The surface this antibody Fv covers on ribosome-binding factor A, from the Patescibacteria group, is mostly helical. It is a hydrophobic patch bordered by charged side chains, plus a polar stretch near the C-terminus.

Target sequence: MAKKRIERLEEFILEELGLIIRKEFDDPTSSFISLTQVRLGSDLTQATVYISIFPDKHKNQVIDRLNRAHGFLQAKLYQRMSTYNLPKLYFKYDPSIAQSARINQLIEKNKEEK

Starting Fv: VH: QVQLQESGPGLVKPSETLSLTCTVSGFSVRFRRWHWVRQAPGKGLEWLGVIDGGGNPTYNTPFTSRLTISVDTSKNQFSLKLSSVTAADTAVYYCARSRSLAFDHWGQGTLVTVSS VL: EIVLTQSPDFQSVTPKEKVTITCRASQSVGFLLHWYQQKPDQSPKLLIKHASILVSGIPSRFSGSGSGTDFTLTINSLEAEDAATYYCQQGLSRPETFGQGTKLEIK

Here is the predicted structure of the unmutated complex.
């Protein structure tokens, strides 16, 4: 029960934060950024956000910028949740970048978010 | 533009299987969550179940023995089969997409009547 | 299962007046409560998501508030096209559930 509700909150954060990053995060590398997973701590105070980045040569720069921007990203997410305390966001690289077909799938997913 | 459209027979005999398909255009069924919701005439909305793009369904408890939801990514469709129908299954059936846990796109609905 | 109870079941309202519809959840759903409008012979349409976020394209006279178990949909200055049935819905806890609906009619 509680585990299933945590998973639903992780799904919410994944989808809303993905939109926020695409629309409002300034990335000078113009990398393709996709959120792959959110892991919410059991006490709900922290969330780890896993990021797939293409091309991966920019991964450290993009992750650094995301982590420095956590306050901005948290504030934007809070606007969608106005009456609920959000966890602190930590961004980590997800090395599970799939072959060309997976990248095409992720590009297709992001068309809706424009 | 994301669009959903239900299709299938509007009349089903008691004890037979109700079968519907939702065709999705403008977005891939591989992403997000895809739901079936029904509404008996003059009644409220009843959630039937959901499927993700990987084909993992979850069903509302009263329907677990009779309901199958499936996804066909090659046709960009997802489907519903409800077995052993009775007059109580007469309803308008909607397909819907959820995003961030809200139903943001709905099909037009299709009336299915269970009658001999 | 989370039961959502709406109030009132039915309301007849004069144009340009303020309308308030409530939804009470049997367990906390946090902010994850959504409002839909359904006009006769039409599919539901999402109005408000996540308790208070107005969906793009929905008139600004609609607003939502609340958290936890108590939620409100407000229509400021009701218009004739707002005659419809309104549903709240939660998806945080499965099975996903809807309120029983509130039918608004225009006097």
């Amino acid at each position: 029960m509680a585990k299933k509700r945590i998973e639903r909150l992780e799904e919410f954060i994944l989808e809303e934060l993905g939109l926020i990053i695409r629309k409002e995060f300034d990335d000078p590398t113009s990398s393709f950024i996709s959120l792959t997973q959110v892991r919410l701590g059991s006490d709900l105070t922290q969330a780890t956000v896993y990021i797939s980045i293409f091309p991966d040569k920019h991964k450290n720069q993009v992750i650094d910028r995301l982590n420095r921007a956590h306050g901005f990203l948290q504030a934007k997410l809070y606007q969608r949740m106005s009456t609920y305390n959000l966890p602190k966001l930590y961004f980590k690289y997800d090395p599970s970048i799939a072959q060309s077909a997976r990248i095409n799938q992720l590009i297709e997913k992001n068309k809706e978010e424009k | 533009q994301v669009q959903l459209q239900e299709s299938g027979p509007g009349l089903v005999k008691p004890s037979e299987t109700l079968s519907l398909t939702c065709t999705v255009s403008g977005f891939s069924v591989r992403f997000r969550r895809w739901h079936w919701v029904r509404q008996a005439p003059g009644k409220g909305l009843e959630w039937l179940g959901v499927i993700d793009g990987g084909g993992n369904p979850t069903y509302n408890t009263p329907f677990t023995s009779r309901l199958t939801i499936s996804v066909d990514t090659s046709k960009n469709q997802f489907s519903l089969k409800l077995s052993s129908v009775t007059a109580a299954d007469t309803a308008v059936y909607y397909c819907a997409r959820s995003r961030s846990l809200a139903f943001d796109h709905w099909g037009q609905g299709t009336l299915v009547t269970v009658s001999s | 299962e989370i039961v959502l109870t709406q109030s009132p079941d039915f309301q007849s309202v004069t144009p340009k007046e303020k309308v308030t519809i409530t939804c009470r959840a049997s367990q906390s759903v946090g902010f994850l409560l959504h409002w839909y409008q359904q006009k006769p012979d039409q599919s539901p349409k999402l109005l408000i998501k996540h308790a208070s976020i107005l969906v793009s394209g929905i008139p600004s006279r609609f607003s939502g508030s609340g958290s936890g178990t108590d939620f409100t949909l407000t229509i400021n200055s009701l218009e004739a096209e707002d005659a419809a049935t309104y549903y709240c819905q939660q998806g945080l806890s499965r099975p996903e559930t809807f309120g029983q609906g509130t039918k608004l009619e225009i006097k």

At the start, CDR-H3 and the light-chain loops gather around target F12. CDR-L3 meets the basic target residues R5 and R8, while heavy-chain arginines pair with target E11, E112 and E113. Numbering is sequential along each chain, and each step is compared with the parent, the best design so far. All structures and binding effects are model predictions, so experiments might show something different.

## Step 1: An arginine and two hydrophobic positions

Heavy-chain R32I + light-chain F31W + light-chain L92Y is predicted to bind far worse. In the parent, heavy-chain R32 forms salt bridges with target E112 and E113, light-chain F31 rests against target F12 and M81, and light-chain L92 against target R5 and L9. The variant cannot be placed reliably, so its contacts are unknown. Lost charge pairing or added bulk could be responsible.

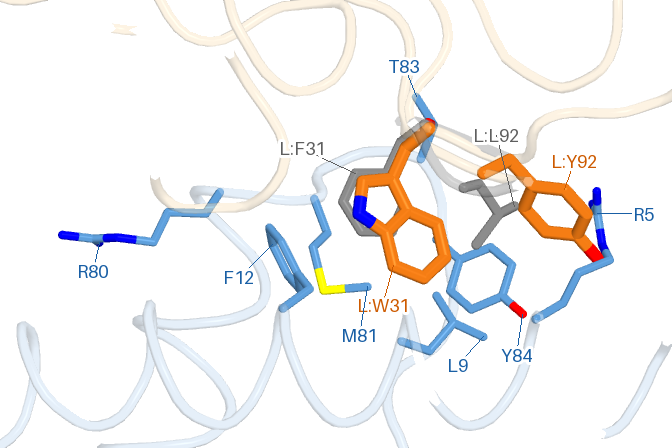
Light-chain F31W + L92Y overlaid on the parent's pose, with old side chains gray, new ones orange, and target residues including R5, L9, F12 and M81 blue. Throughout, dashed lines are the polar contacts of just the one model drawn; some don't hold up in repeat predictions, and the text doesn't count them.

## Step 2: Two arginines

Heavy-chain R33N + light-chain R94S comes out far behind in the prediction, with no dependable binding geometry. Heavy-chain R33 makes a salt bridge with target E11 that a neutral asparagine cannot reproduce. Light-chain R94 lies along target R8, so serine could ease repulsion but also give up packing. The two effects cannot be separated here.

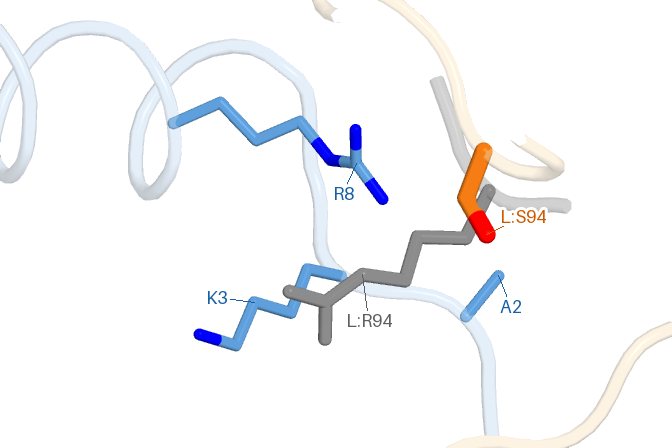
Light-chain R94S with target A2, K3 and R8.

## Step 3: Two serines and a phenylalanine

Heavy-chain S100M + light-chain F31L + light-chain S93I is expected to reduce affinity sharply. Heavy-chain S100 fits against target F12 and E16, hydrogen bonding to E16 and, through its backbone, to target E15. Methionine lacks that hydroxyl, and light-chain F31L removes a ring beside target F12. Light-chain S93 only grazes target R5, making it a less obvious suspect, but the modelled complex is too uncertain to tell.

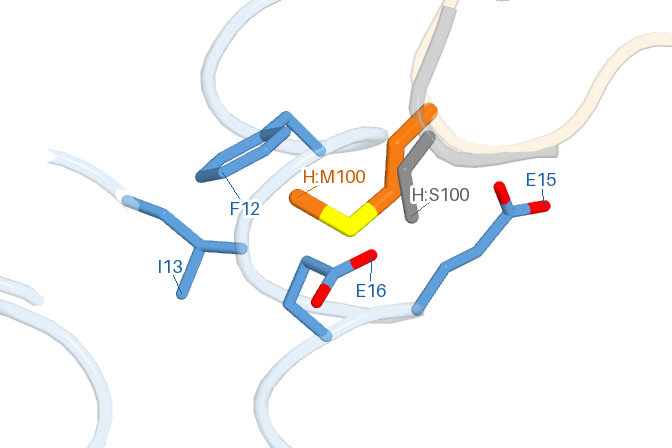
Heavy-chain S100M overlaid on the parent's pose, near target F12, E15 and E16.

## Step 4: Neighbours in CDR-L3

The light-chain L92Y + S93E variant is expected to be a much weaker binder. Its placement is unresolved. An acid near target R5 looks reasonable, so one possibility is that tyrosine fits poorly where leucine meets target R5 and L9, though neither swap is isolated.

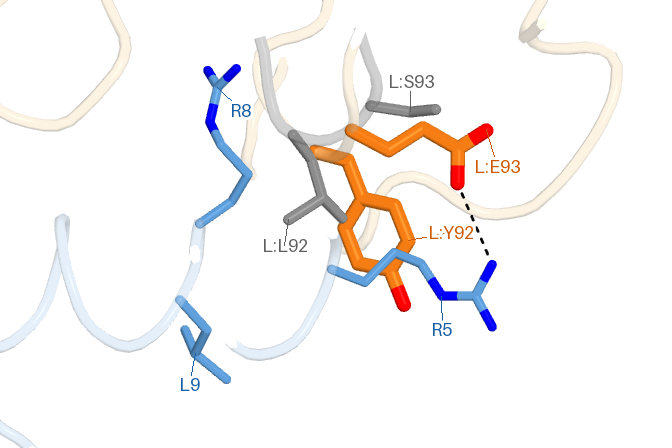
Light-chain L92Y + S93E beside target R5, R8 and L9.

## Step 5: Light-chain position 31

Light-chain F31W alone is predicted to bind far worse. Phenylalanine sits against target F12 and M81, whereas tryptophan yields no trustworthy complex, suggesting that the space cannot take the larger ring system. This swap could be enough to account for step 1, without clearing the other two made there.

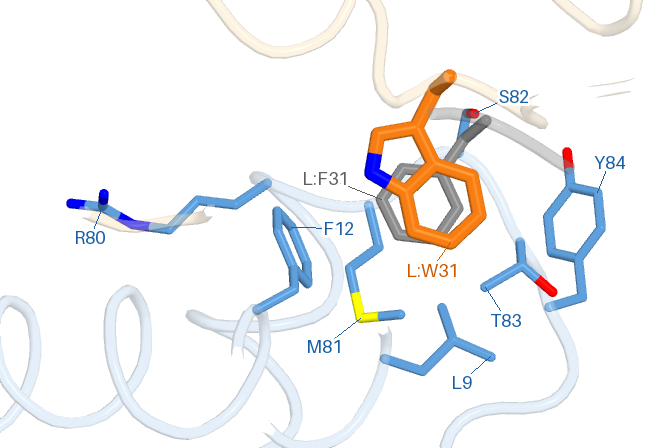
Light-chain F31W among target L9, F12, R80 and M81.

## Step 6: Two small residues

With heavy-chain S100Y + light-chain G91D, the design falls far behind in the prediction. The parent's serine lies close against the target helix, and its glycine makes a backbone hydrogen bond to target R8. Either larger replacement might crowd the interface, although there is no reliable structure to confirm it.

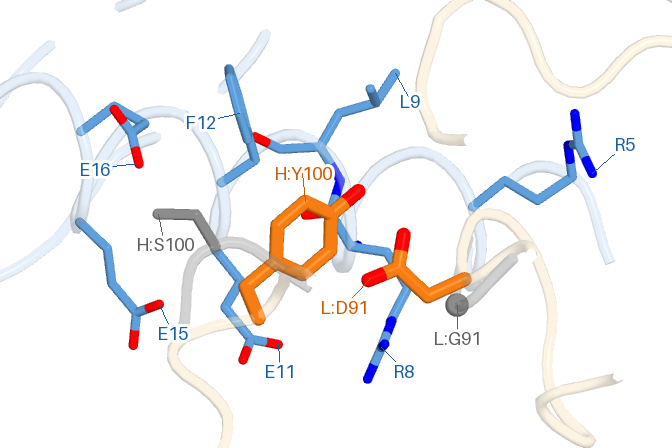
Heavy-chain S100Y + light-chain G91D overlaid on the parent's pose, with target R8, F12, E15 and E16.

## Step 7: CDR-H1 and CDR-H3

A large drop in affinity is expected from heavy-chain F27L + F31R + S100R. In the parent, heavy-chain F27 touches target E112, and heavy-chain F31 covers target Q105, E108 and K109. The variant's contacts cannot be determined. All three variants replacing heavy-chain S100 fare badly, hinting that its size and hydroxyl matter, but each carries other swaps.

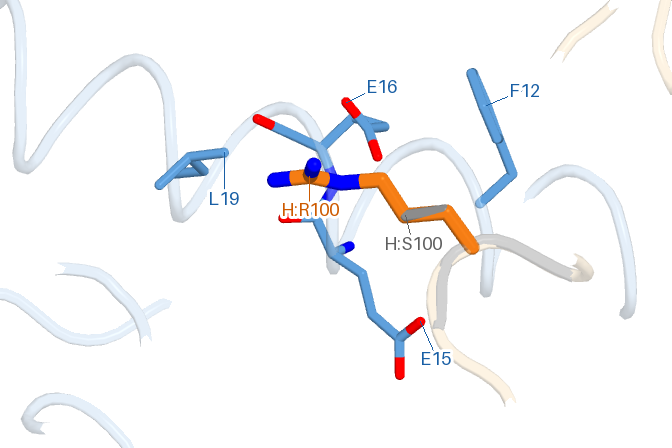
Heavy-chain S100R overlaid on the parent's pose, beside target F12, E15, E16 and L19.

## Step 8: Light-chain position 91

Light-chain G91S comes out ahead in the prediction and becomes the parent. Serine keeps the backbone hydrogen bond to target R8, while the one from light-chain S28 to target R5 disappears. These contacts do not explain the gain. Serine may steady the loop, since it allows fewer backbone conformations than glycine.

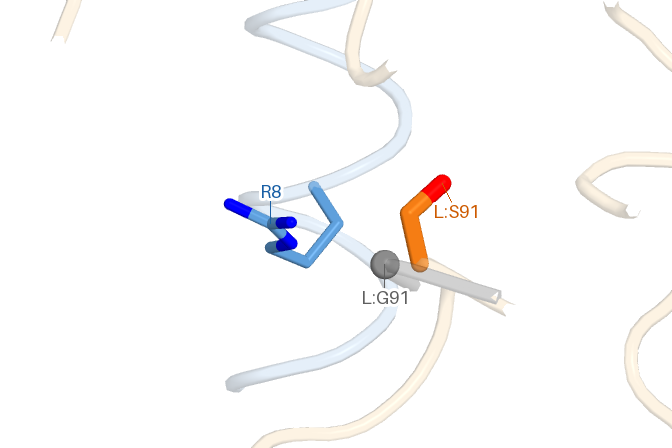
Light-chain G91S next to target R8.

## Step 9: Charges in three loops

Heavy-chain R99F + light-chain I53R + light-chain S93D is expected to enhance affinity, and all three swaps carry forward. Heavy-chain position 99 trades salt bridges with target E112 and E113 for packing against target E15 and L19, where a ring can cover nonpolar carbons.

Light-chain position 53, formerly just brushing target Q79, now pairs with target E16 and lies against target R80 despite their like charges. Light-chain D93 turns a glancing contact with target R5 into a salt bridge. Each change is plausible, but the credit belongs to the set.

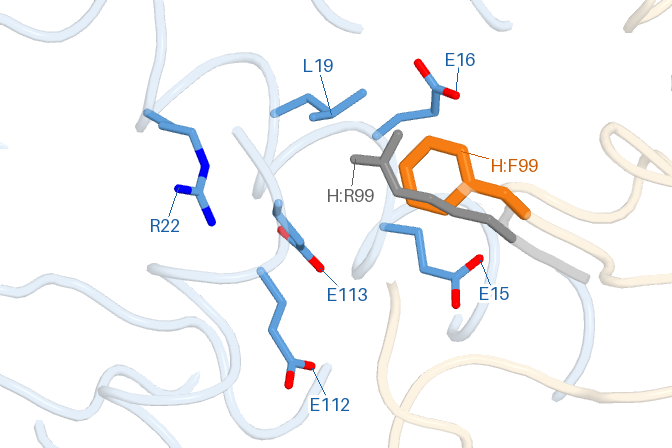
Heavy-chain R99F with target E15, L19, E112 and E113.

## Step 10: CDR-L1 and CDR-L2

Light-chain G30L + H50W is predicted to bind better, giving a new parent. Where glycine has no stable contact, leucine reaches target M1 and L9. Tryptophan keeps histidine's contact with target F12 and extends over target E16 and R80. Light-chain R53 loses its salt bridge and packing with those same two residues, so the pair's added burial apparently outweighs that loss.

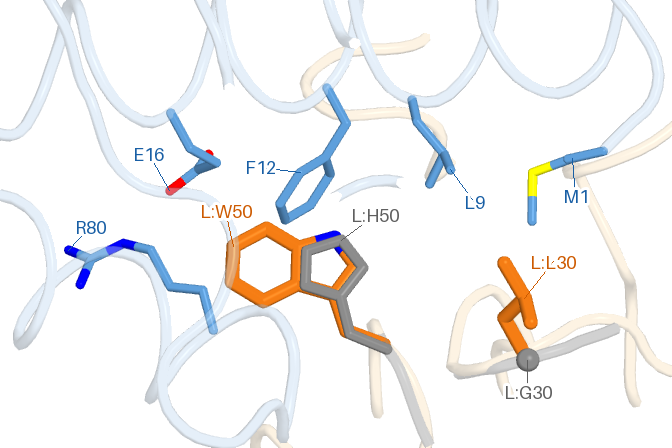
Light-chain G30L + H50W with target M1, L9, F12, E16 and R80.

## Step 11: Light-chain position 92

Light-chain L92I comes out about level in the prediction, so the parent stays. Leucine now contacts target R5, and isoleucine reaches target L9 as well, without evident benefit. A similarly sized aliphatic residue seems acceptable here, in contrast to the combinations containing tyrosine.

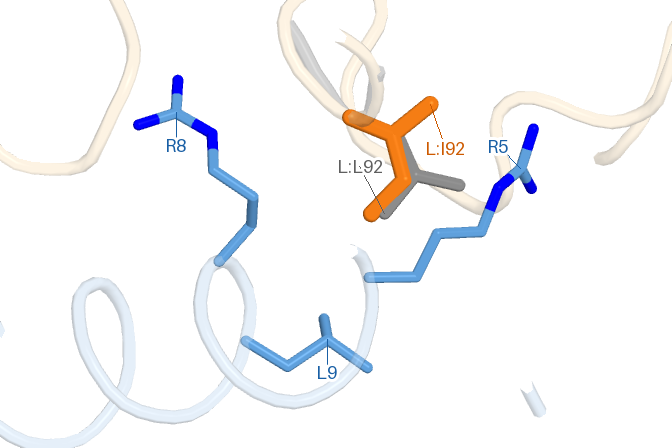
Light-chain L92I near target R5, R8 and L9.

## Step 12: Two charges in CDR-L3

Predicted affinity hardly moves with light-chain D93S + R94Y, and neither swap is kept. Serine gives up the salt bridge to target R5. Tyrosine preserves packing against target R8 and replaces a like-charge contact with a hydrogen bond, although heavy-chain R33 now sits near that target arginine. Gains and losses may cancel, or all may be small.

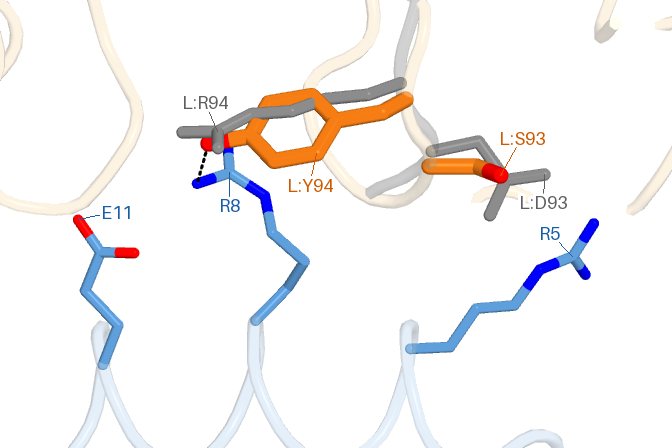
Light-chain D93S + R94Y with target R5, R8 and E11.

## Step 13: Light-chain position 32

Light-chain L32Y is expected to make a much weaker binder and is dropped. Leucine only skims target L9 and F12, and tyrosine skims L9 alone. The larger changes are nearby: heavy-chain S100 loses its packing with target F12, and light-chain L30 and F31 lose theirs with target L9.

Heavy-chain R30 gains contact with target Q105 and light-chain R53 regains target E16, evidently without compensating. The bulkier ring probably pushes its neighbours off the hydrophobic patch.

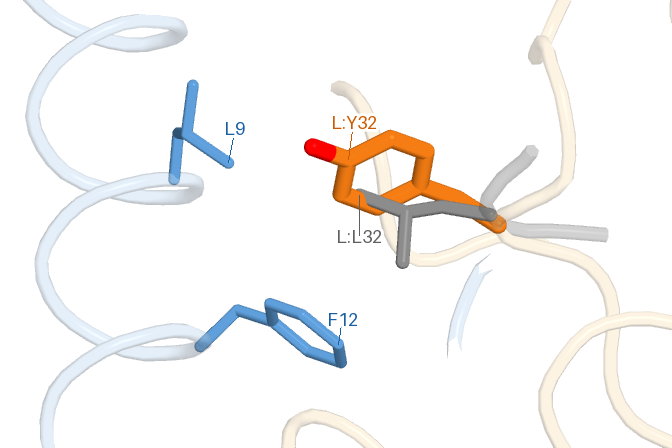
Light-chain L32Y beside target L9 and F12.

## Step 14: Neighbours in CDR-H1

Heavy-chain F27K + S28N is predicted to bind about as well as the parent, which is retained. Lysine maintains the packing against target E112 and hydrogen bonds to its backbone. Asparagine replaces a faint contact with target E108 by a hydrogen bond and adds a backbone one to target E112. Such bonds may gain little because water competes for them.

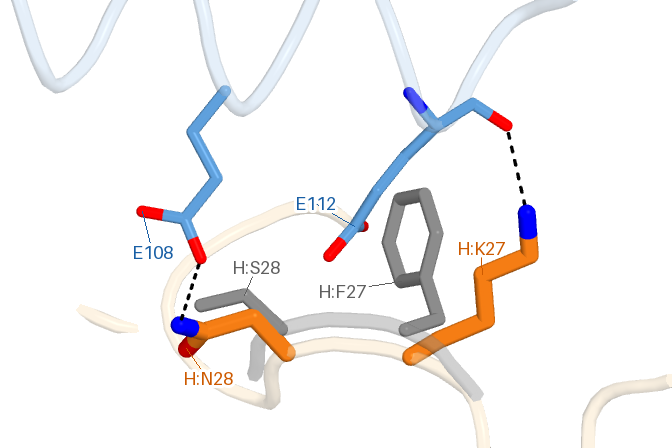
Heavy-chain F27K + S28N with target E108 and E112.

## Step 15: Heavy-chain position 31

Heavy-chain F31L leaves expected affinity essentially unchanged and is not adopted. Packing against target E108 and K109 disappears, as does that between heavy-chain F27 and target E112. Together with step 14, this suggests that these C-terminal contacts contribute little.

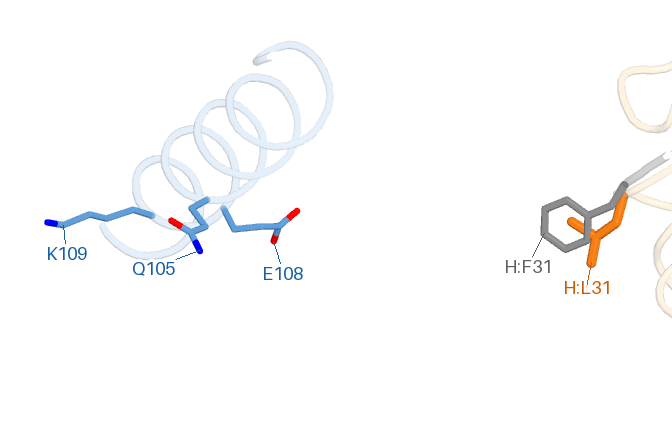
Heavy-chain F31L near target Q105, E108 and K109.

## Step 16: Light-chain position 94

Light-chain R94Y alone roughly ties in the prediction, leaving the parent in place. Tyrosine again trades repulsion for a hydrogen bond with target R8, and heavy-chain R33 again lies near that positive charge. Comparison with step 12 implies that the light-chain D93 salt bridge adds little, at least alongside this tyrosine.

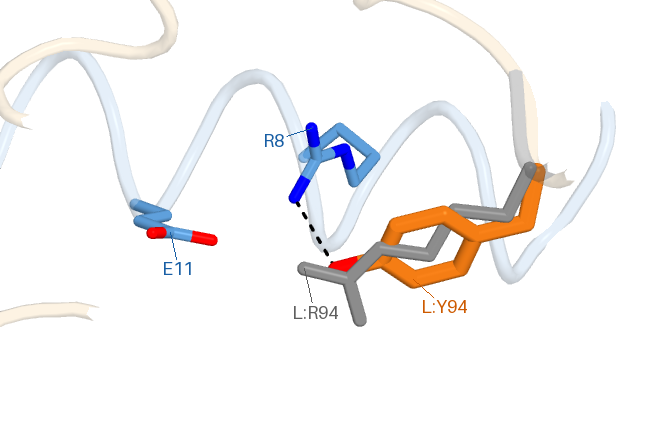
Light-chain R94Y with target R8 and E11.

## What this target wants

The best design overall is the one from step 10, carrying heavy-chain R99F and light-chain G30L + H50W + I53R + G91S + S93D. It is predicted to bind far better than the start.

Final Fv: VH: QVQLQESGPGLVKPSETLSLTCTVSGFSVRFRRWHWVRQAPGKGLEWLGVIDGGGNPTYNTPFTSRLTISVDTSKNQFSLKLSSVTAADTAVYYCARSFSLAFDHWGQGTLVTVSS VL: EIVLTQSPDFQSVTPKEKVTITCRASQSVLFLLHWYQQKPDQSPKLLIKWASRLVSGIPSRFSGSGSGTDFTLTINSLEAEDAATYYCQQSLDRPETFGQGTKLEIK

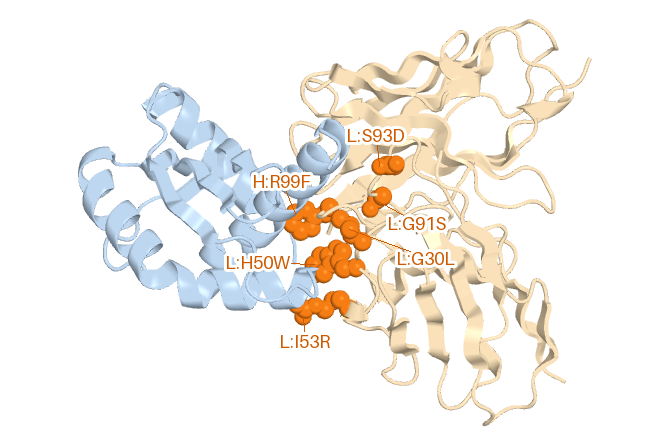
The whole final complex, with the target pale blue, the binder pale orange, and side chains that differ from the start as orange spheres.

The predictions favor closely fitted hydrophobic cover around target L9, F12 and L19. Light-chain L30, F31 and W50 and heavy-chain F99 and L101 supply it, although the new residues among them arrive in groups and heavy-chain L101 is never varied. Beside that cover, small residues look best: serine beats glycine at light-chain 91, and heavy-chain S100 is worth keeping against target E16. It is also prudent to retain heavy-chain R32 and R33 opposite target E112 and E11, though neither is tested alone.

There is more freedom at heavy-chain 27, 28 and 31 and light-chain 93 and 94, and light-chain 92 takes leucine or isoleucine. The main thing the predictions disfavor is extra bulk around the central patch: clearly tryptophan at light-chain 31 and tyrosine at light-chain 32, and less certainly tyrosine at light-chain 92 or a large side chain at heavy-chain 100.